Interviewer: The target is a STAS/SEC14 domain-containing protein from Gammaproteobacteria, and the starting binder is a nanobody, a single antibody domain.

Target sequence: MQKRQTKAYQIQQIDQVLWVQVFGVSTLLGTEEYVRDFRTLVAPATAKPWAVVLDIRQWQPSPAQALELLKQNSVWAIANNLHHVELLLPTDELLTWQYLKATEVQKPAYLTRHIAEDEASARQFLQAAGYLKGAD
Starting binder: EVQLVESGGGVVQPGGSLRLSCVASRIDLSGVSVAWYRQTPGNQRDWLATIFPPGRIFYADSVKGRFTVSRDNAKNTVYLQMNSLRPEDTALYYCRDDEYLYWGQGTLVTVSS

In silico complex, binder last:
């Protein structure tokens, strides 16, 4: 189990789930670092279907170049066996729309997405779907 | 105006059954994920089940084996069949689409003797 934490994000790989939390506004350099950490931490799971939890409740819009890196990282993740996205969204509707639009990519039919009310709800779904082992 | 409308709630004795409906207008439910939630006063909404467009269905452990989700695309409707109801199933029940983030208004289920 590997974990990476900076002041801008936290990433942890558990079972077939990559847990991602982002905070505030990202710089281009910080986003490059995030993508590198994201791919490094999930690499052991990519041989099989895996899921990502994207906790963007504290995310703020980033420069266009950083958003393009995030979009390209979604393309990479899909190409590397990403099968499910669990989203924790900010309460601000404009921020939500901006995130969803900025990260919109063509999705294969096997990719599923679920919007969670909170982390507990996300865990319940991921366990039910087989990405996360139970507490044992 | 896009609307999701839940119906079929009511009062039922323990061990009884109810079928809830989620009917959509102005969006096509066949192409989106639809989730059922429930909420008791003072608590967050609890996830119960999700049906994805290809037809795969996942259930929370608390309802697995008792609740069944189905979809009728011709009627633009998703159903929640609830069996073996218990007093702790008393709640407002909601449906939500996960593509456009619309909620229904909820339908009340009361399980009491």
């Amino acid at each position: 189990m590997q974990k990476r934490q900076t002041k801008a994000y936290q990433i942890q790989q558990i079972d077939q789930v990559l847990w991602v939390q982002v905070f505030g506004v990202s710089t281009l350099l910080g986003t490059e670092e995030y993508v590198r950490d994201f791919r490094t931490l999930v690499a052991p799971a990519t041989a099989k279907p895996w899921a990502v939890v994207l906790d963007i409740r504290q995310w703020q819009p980033s420069p266009a170049q950083a958003l393009e890196l995030l979009k390209q990282n979604s393309v990479w993740a899909i190409a590397n066996n990403l099968h499910h996205v669990e989203l924790l969204l900010p309460t601000d509707e404009l921020l939500t729309w901006q995130y969803l639009k900025a990260t919109e990519v063509q999705k294969p039919a096997y990719l599923t997405r679920h919007i969670a009310e909170d982390e507990a709800s996300a865990r319940q779904f991921l366990q039910a779907a087989g990405y996360l082992k139970g507490a044992d | 105006e896009v609307q999701l409308v839940e119906s079929g709630g009511g009062v039922v004795q323990p061990g009884g059954s109810l079928r809830l409906s989620c009917v959509a207008s102005r969006i096509d439910l066949s192409g989106v994920s639809v989730a059922w939630y429930r909420q008791t006063p003072g608590n967050q909404r609890d996830w119960l089940a999700t049906i994805f467009p290809p037809g795969r269905i996942f259930y929370a452990d608390s309802v697995k084996g008792r609740f069944t989700v189905s979809r009728d695309n011709a009627k633009n409707t998703v159903y929640l069949q609830m069996n073996s109801l218990r007093p702790e199933d008393t709640a407002l029940y909601y449906c939500r689409d996960d593509e456009y983030l619309y909620w229904g208004q909820g339908t009340l289920v009361t399980v009491s003797s």

Which part of the target is involved?

Designer: One face, where a strand (Thr112, Arg113, His114, Ile115) runs beside a helix carrying Ser121, Gln124, Phe125, Ala128 and Ala129. Loop residues Leu89, Lys107, Glu117 and Asp118 fringe it. So there is a greasy patch around Phe125, a polar strand, and charges of both signs. The binder covers it with its CDR2 and CDR3 loops plus some framework residues, numbered here simply by position along the chain. No measured affinities support anything that follows: the structures and the verdicts on binding are all computed.

Interviewer: Start with D98N in CDR3. The backbone of the binder's Asp98 hydrogen-bonds to the target's Arg113, and the residue packs against Ile115. Sort the edit into a bin: stronger binder, weaker binder, or no change?

Designer: Stronger binder, by a large predicted margin, so the working design now carries Asn98. Its side chain hydrogen-bonds to the backbone of Ile115 and still packs there. Perhaps a neutral amide suits this spot better than a full negative charge.

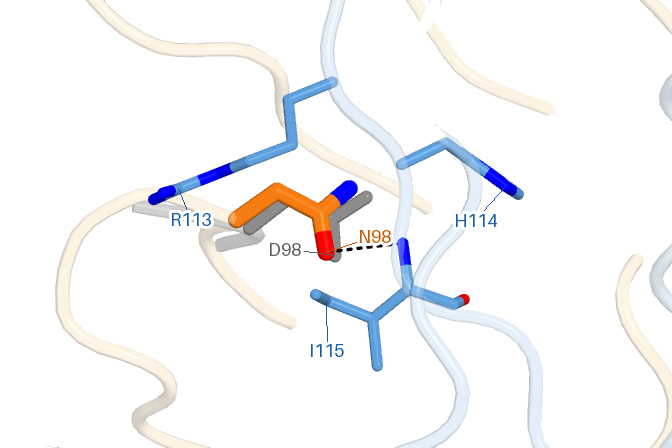
D98N beside the target's Arg113, His114 and Ile115, with the old side chain in gray, the new one in orange and the target's residues in blue. The close-ups each come from a single predicted structure, whose polar contacts are dashed; the discussion ignores those that don't recur across predictions.

Interviewer: Next, S33R in CDR1. Ser33 only grazes the target's Arg113. Does the edit make the binder hold the target better?

Designer: No, it is predicted to bind worse, and the working design keeps Ser33. The new arginine sits near the target's Lys107, and the binder's Arg96 loses its packing on Ile115. Repulsion between two positive charges is a likely contributor.

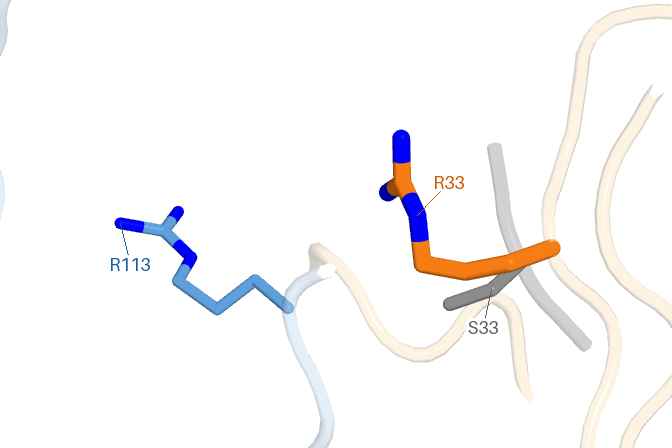
S33R in CDR1, shown with the target's Arg113.

Interviewer: Now Y100G in CDR3. Tyr100 has no steady contact with the target. Is this variant predicted to strengthen or weaken binding?

Designer: Predicted to strengthen it, clearly, so Gly100 is carried forward. Glycine makes no steady contact either, so the contacts don't explain the gain. All they show is that the tyrosine ring isn't doing visible work at the interface.

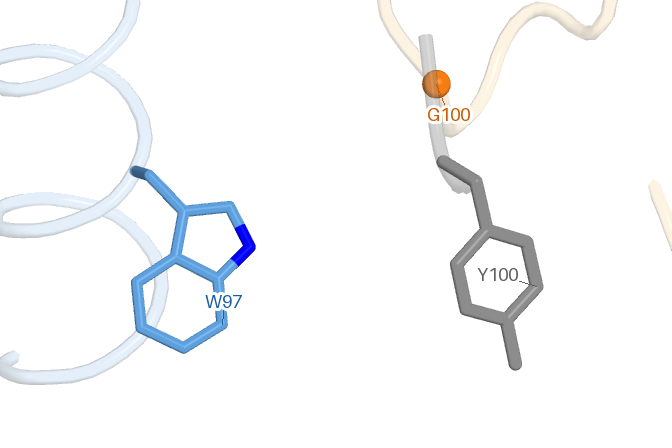
Y100G in CDR3, with the target's Trp97 drawn nearby.

Interviewer: R96K is also in CDR3. Arg96 forms a salt bridge with the target's Glu117. Does the variant bind more tightly or more loosely than the working design?

Designer: Neither; it is expected to bind about as well, and Arg96 stays. Lysine keeps the salt bridge with Glu117, which fits the idea that a long, positively charged side chain is what matters here.

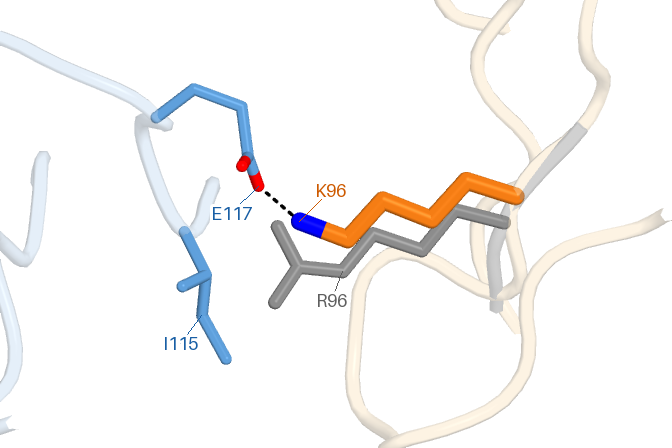
R96K facing the target's Ile115 and Glu117.

Interviewer: Over to CDR2 and F58M. Phe58 packs against Phe125 and Ala129 on the target's helix. Is binding enhanced by this edit?

Designer: No, it is sharply diminished in the prediction, and Phe58 stays. Yet Met58 touches Phe125, Ala128 and Ala129, and the binder's Asn98 gains a hydrogen bond to His114. More contacts don't mean a better design. Methionine is greasy but has no aromatic ring, which may be what Phe125 misses.

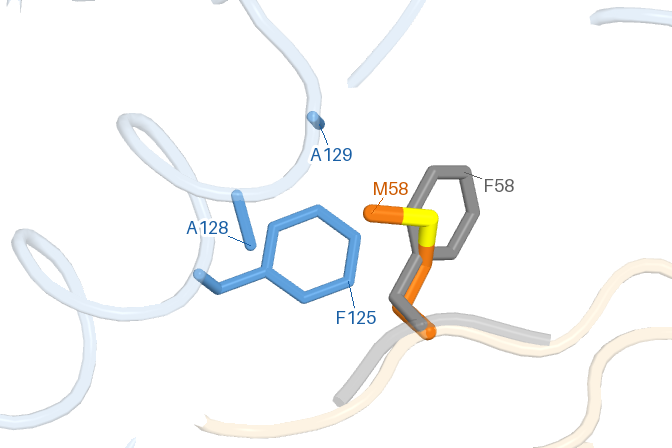
F58M against the target's Phe125, Ala128 and Ala129.

Interviewer: E99W, back in CDR3. Glu99 makes a salt bridge with the target's Arg113. Which bin: stronger, weaker or unchanged?

Designer: Weaker binder, by prediction, so the working design keeps Glu99. Trp99 packs against Arg113 but cannot pair with its charge. Losing that pairing probably costs more than the new packing returns.

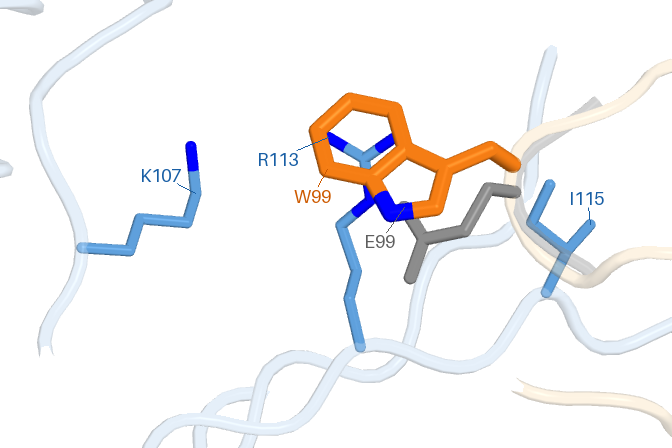
E99W near the target's Lys107, Arg113 and Ile115.

Interviewer: F58W returns to the CDR2 phenylalanine, which packs on Phe125 and Ala129. Does this edit improve binding?

Designer: No, the predicted binding gets worse, and the phenylalanine remains. Trp58 packs on Phe125, Ala128 and Ala129. It is aromatic, so a ring alone isn't enough; the larger side chain may simply fit this patch less well.

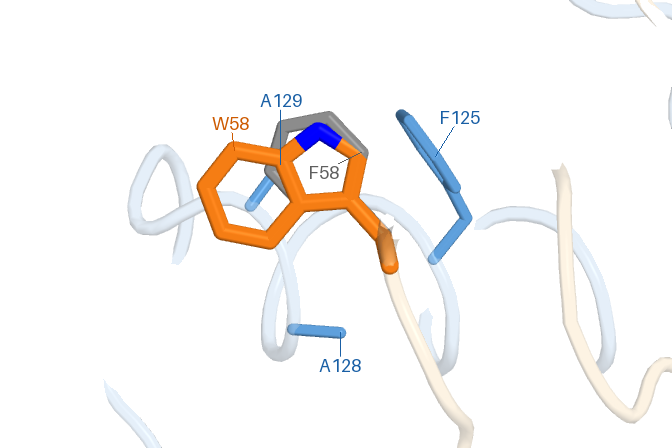
F58W against the target's Phe125, Ala128 and Ala129.

Interviewer: And R96H, where Arg96 holds its salt bridge to Glu117? Is it predicted to strengthen or weaken binding?

Designer: Predicted to weaken it, so Arg96 stays in place. His96 just brushes Ile115, the salt bridge is gone, and the binder's Trp103 no longer packs on Glu117. Histidine is shorter than arginine and usually mostly uncharged, a plausible reason for the loss.

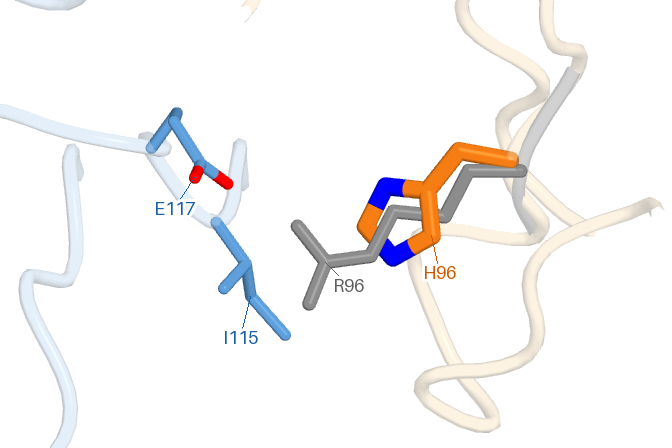
R96H facing the target's Ile115 and Glu117.

Interviewer: G100S puts a small side chain at the glycine, which has no steady contact. Tighter or looser than the working design?

Designer: Neither; the computed binding is about the same, and Gly100 is kept. Ser100 makes only slight contact with Ile115. A side chain this small seems to be tolerated without adding much.

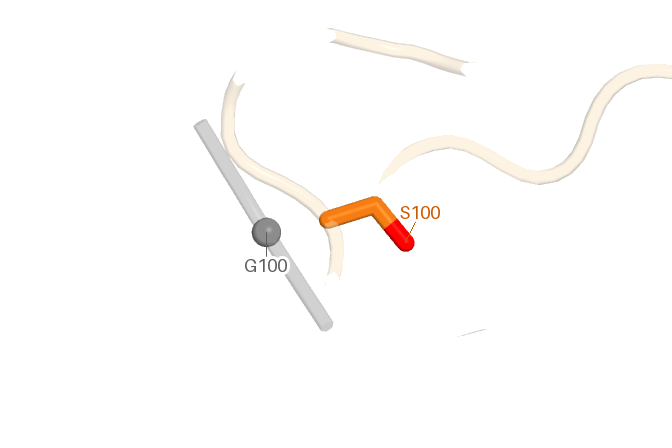
G100S in CDR3, with no target residue close enough to be drawn.

Interviewer: F58D takes the same CDR2 position, packed on Phe125 and Ala129, to an acid. Is binding enhanced?

Designer: No, it is expected to drop severely, and the working design is unchanged. The model doesn't settle on a trustworthy placement for this variant, so its contacts can't be read. A negative charge is a poor match for a greasy patch, which may be the trouble.

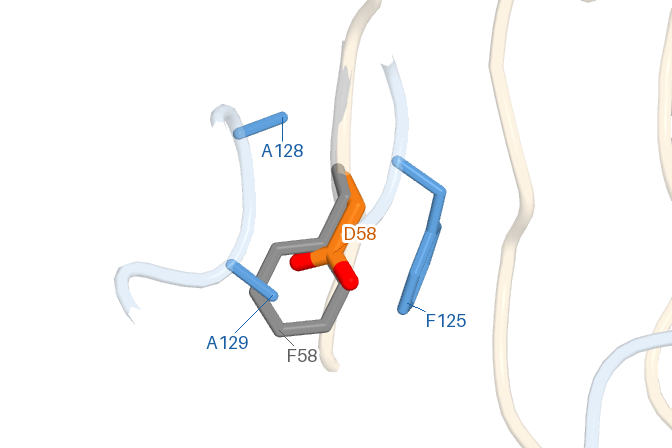
F58D laid onto the earlier design's pose, with the target's Phe125, Ala128 and Ala129.

Interviewer: F52W, also in CDR2. Phe52 packs against the target's Thr112, His114 and Phe125. Stronger binder, weaker binder, or no change?

Designer: Weaker binder, according to the prediction, and Phe52 stays. Trp52 keeps those contacts and adds His84. Elsewhere, the binder's Arg45 picks up a salt bridge with Glu117 while Arg96 loses its own, and Asn98 pairs backbone to backbone with Ile115. The contacts don't account for the loss, though tryptophan's extra bulk may play a part.

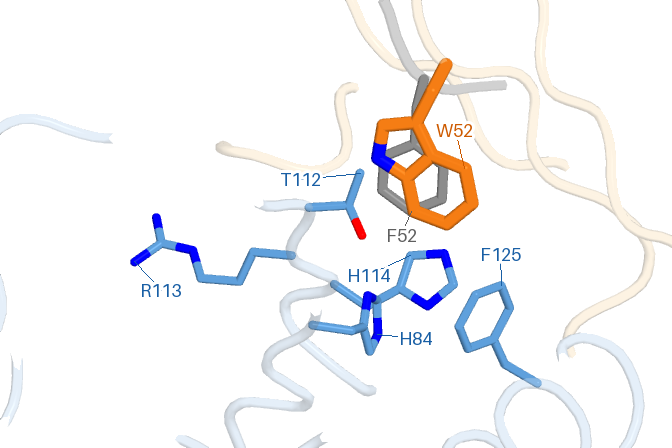
F52W among the target's His84, Thr112, Arg113, His114 and Phe125.

Interviewer: F58N swaps the phenylalanine on Phe125 and Ala129 for a small polar residue. Does the binder hold the target better with it?

Designer: No, it is predicted to bind far worse, so Phe58 holds its place. Asn58 packs on Phe125 alone, and the whole binder shifts. Asn98 gains a hydrogen bond to the backbone of Arg113, but Arg96 and Trp103 both lose their contacts with Glu117. A short polar side chain likely gives this greasy patch too little to pack against.

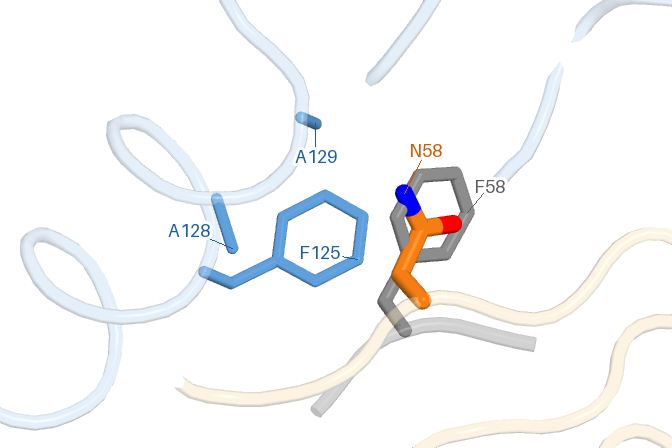
F58N against the target's Phe125, Ala128 and Ala129.

Interviewer: With F52Y, the ring on Thr112, His114 and Phe125 gains a hydroxyl. Is that predicted to strengthen or weaken binding?

Designer: Predicted to weaken it, and by a lot, so the edit is dropped. Tyr52 packs on Thr112 and Phe125 and hydrogen-bonds to His114. Asn98 also gains hydrogen bonds, to His114 and to the backbone of Ile115. Arg45 again takes over the salt bridge to Glu117 from Arg96, and Trp47 stops packing on His114. Nothing in those contacts clearly explains so large a drop.

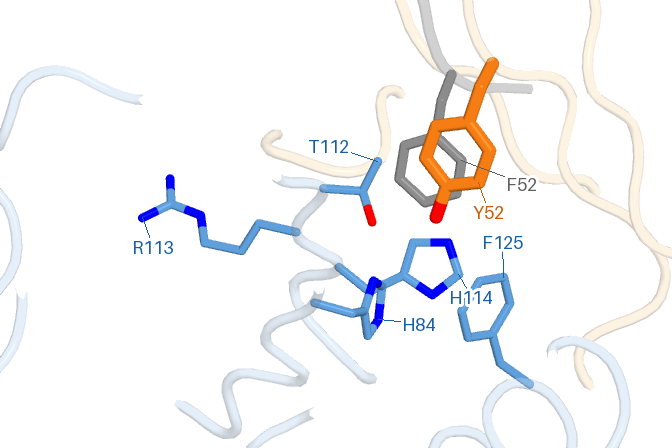
F52Y among the target's His84, Thr112, Arg113, His114 and Phe125.

Interviewer: L101I is a subtle one in CDR3. Leu101 packs on the target's Leu89. Does the variant bind more tightly or more loosely?

Designer: Neither, as far as the prediction can tell, and Leu101 is retained. Ile101 lightly touches Leu89 and Glu93. Meanwhile Phe58 also packs on Ala128, and Asn98 hydrogen-bonds to the backbone of Arg113. The two side chains are similar in size and greasiness, so a small effect is unsurprising.

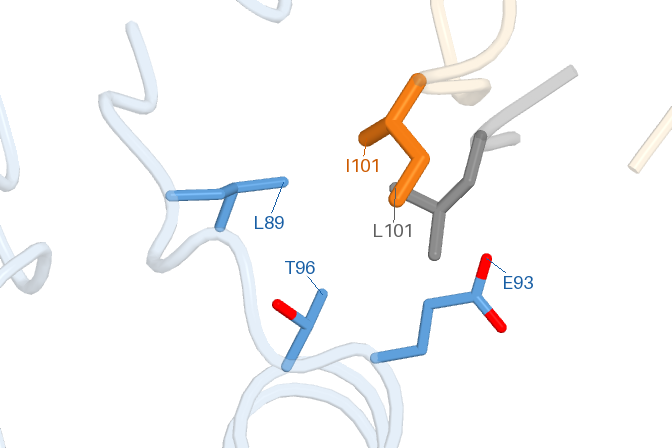
L101I near the target's Leu89, Glu93 and Thr96.

Interviewer: A35P is in CDR1, where Ala35 has only a faint contact with His114. Is binding enhanced?

Designer: No, it is essentially unaltered in the prediction, and Ala35 stays. Pro35 touches His114 just as faintly. Arg45 gains a salt bridge with Glu117 and Phe52 reaches His84, with no predicted benefit. The position seems to sit at the margin of the interface.

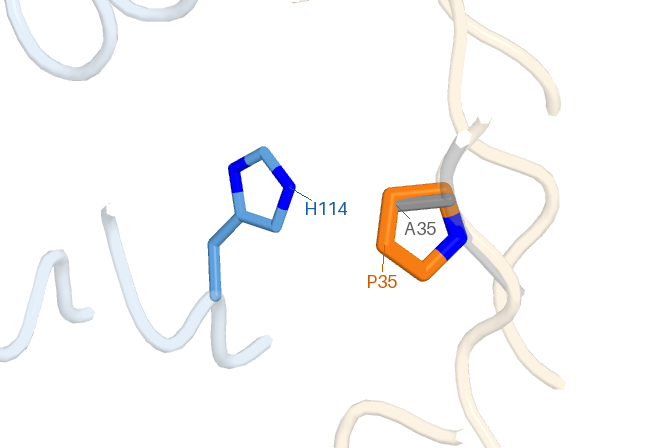
A35P in CDR1, with the target's His114.

Interviewer: F52E replaces the CDR2 ring on Thr112, His114 and Phe125 with an acid. Which bin does it fall into?

Designer: Stronger binder, by a plain predicted margin, so Glu52 enters the working design. It gives up the packing and hydrogen-bonds to His114. Trp47 and Thr50 let go of His114, Trp47 packs on Ser121, and Arg45 packs on and salt-bridges Glu117. Tyr52 hydrogen-bonds to His114 too, so that bond alone can't be the reason; glutamate's negative charge beside a histidine may be.

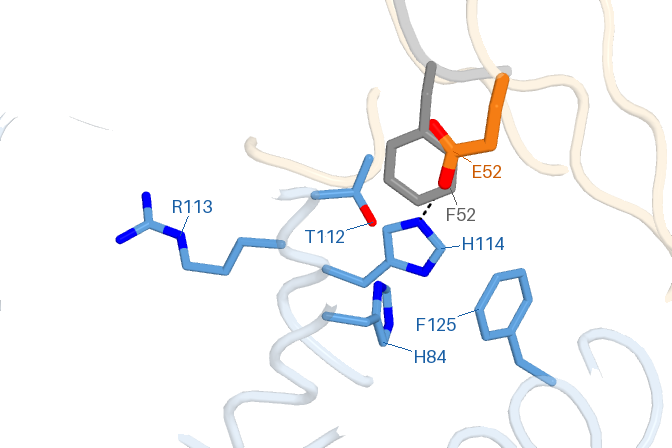
F52E among the target's His84, Thr112, Arg113, His114 and Phe125.

Interviewer: Where does that leave the working design?

Designer: It is the best of the set, carrying F52E, D98N and Y100G, and it is predicted to bind far more strongly than the start.

Final binder: EVQLVESGGGVVQPGGSLRLSCVASRIDLSGVSVAWYRQTPGNQRDWLATIEPPGRIFYADSVKGRFTVSRDNAKNTVYLQMNSLRPEDTALYYCRDNEGLYWGQGTLVTVSS

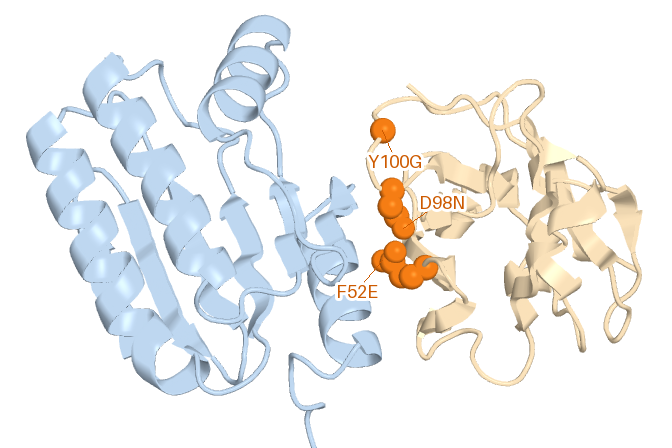
The whole final complex, with the target in pale blue, the binder in pale orange, and the side chains that differ from the start as orange spheres.

Interviewer: So what does this target want from a binder?

Designer: The predictions favor phenylalanine at 58, against Phe125 and its neighboring alanines. Methionine, tryptophan, asparagine and aspartate all do worse there, so avoid polar groups, extra bulk and loss of the ring. Six positions away, at 52, they favor glutamate near His114 over any of the three aromatics.

In CDR3, they favor a long positive side chain at 96: lysine matches arginine, histidine doesn't. In the final model Arg96 hydrogen-bonds to the backbone of Ile115, while Arg45 holds Glu117. Keep the acid at 99, which faces Arg113 and Lys107, though tryptophan is the only alternative tried. Asparagine beats aspartate at 98, and 100 does well with something small. At 101, leucine and isoleucine look interchangeable.

Avoid adding positive charge at 33, near Lys107. Trp47 also packs across the helix, but no edit tests it. And don't judge a design by counting its contacts: several variants here gain some and are still predicted to bind worse.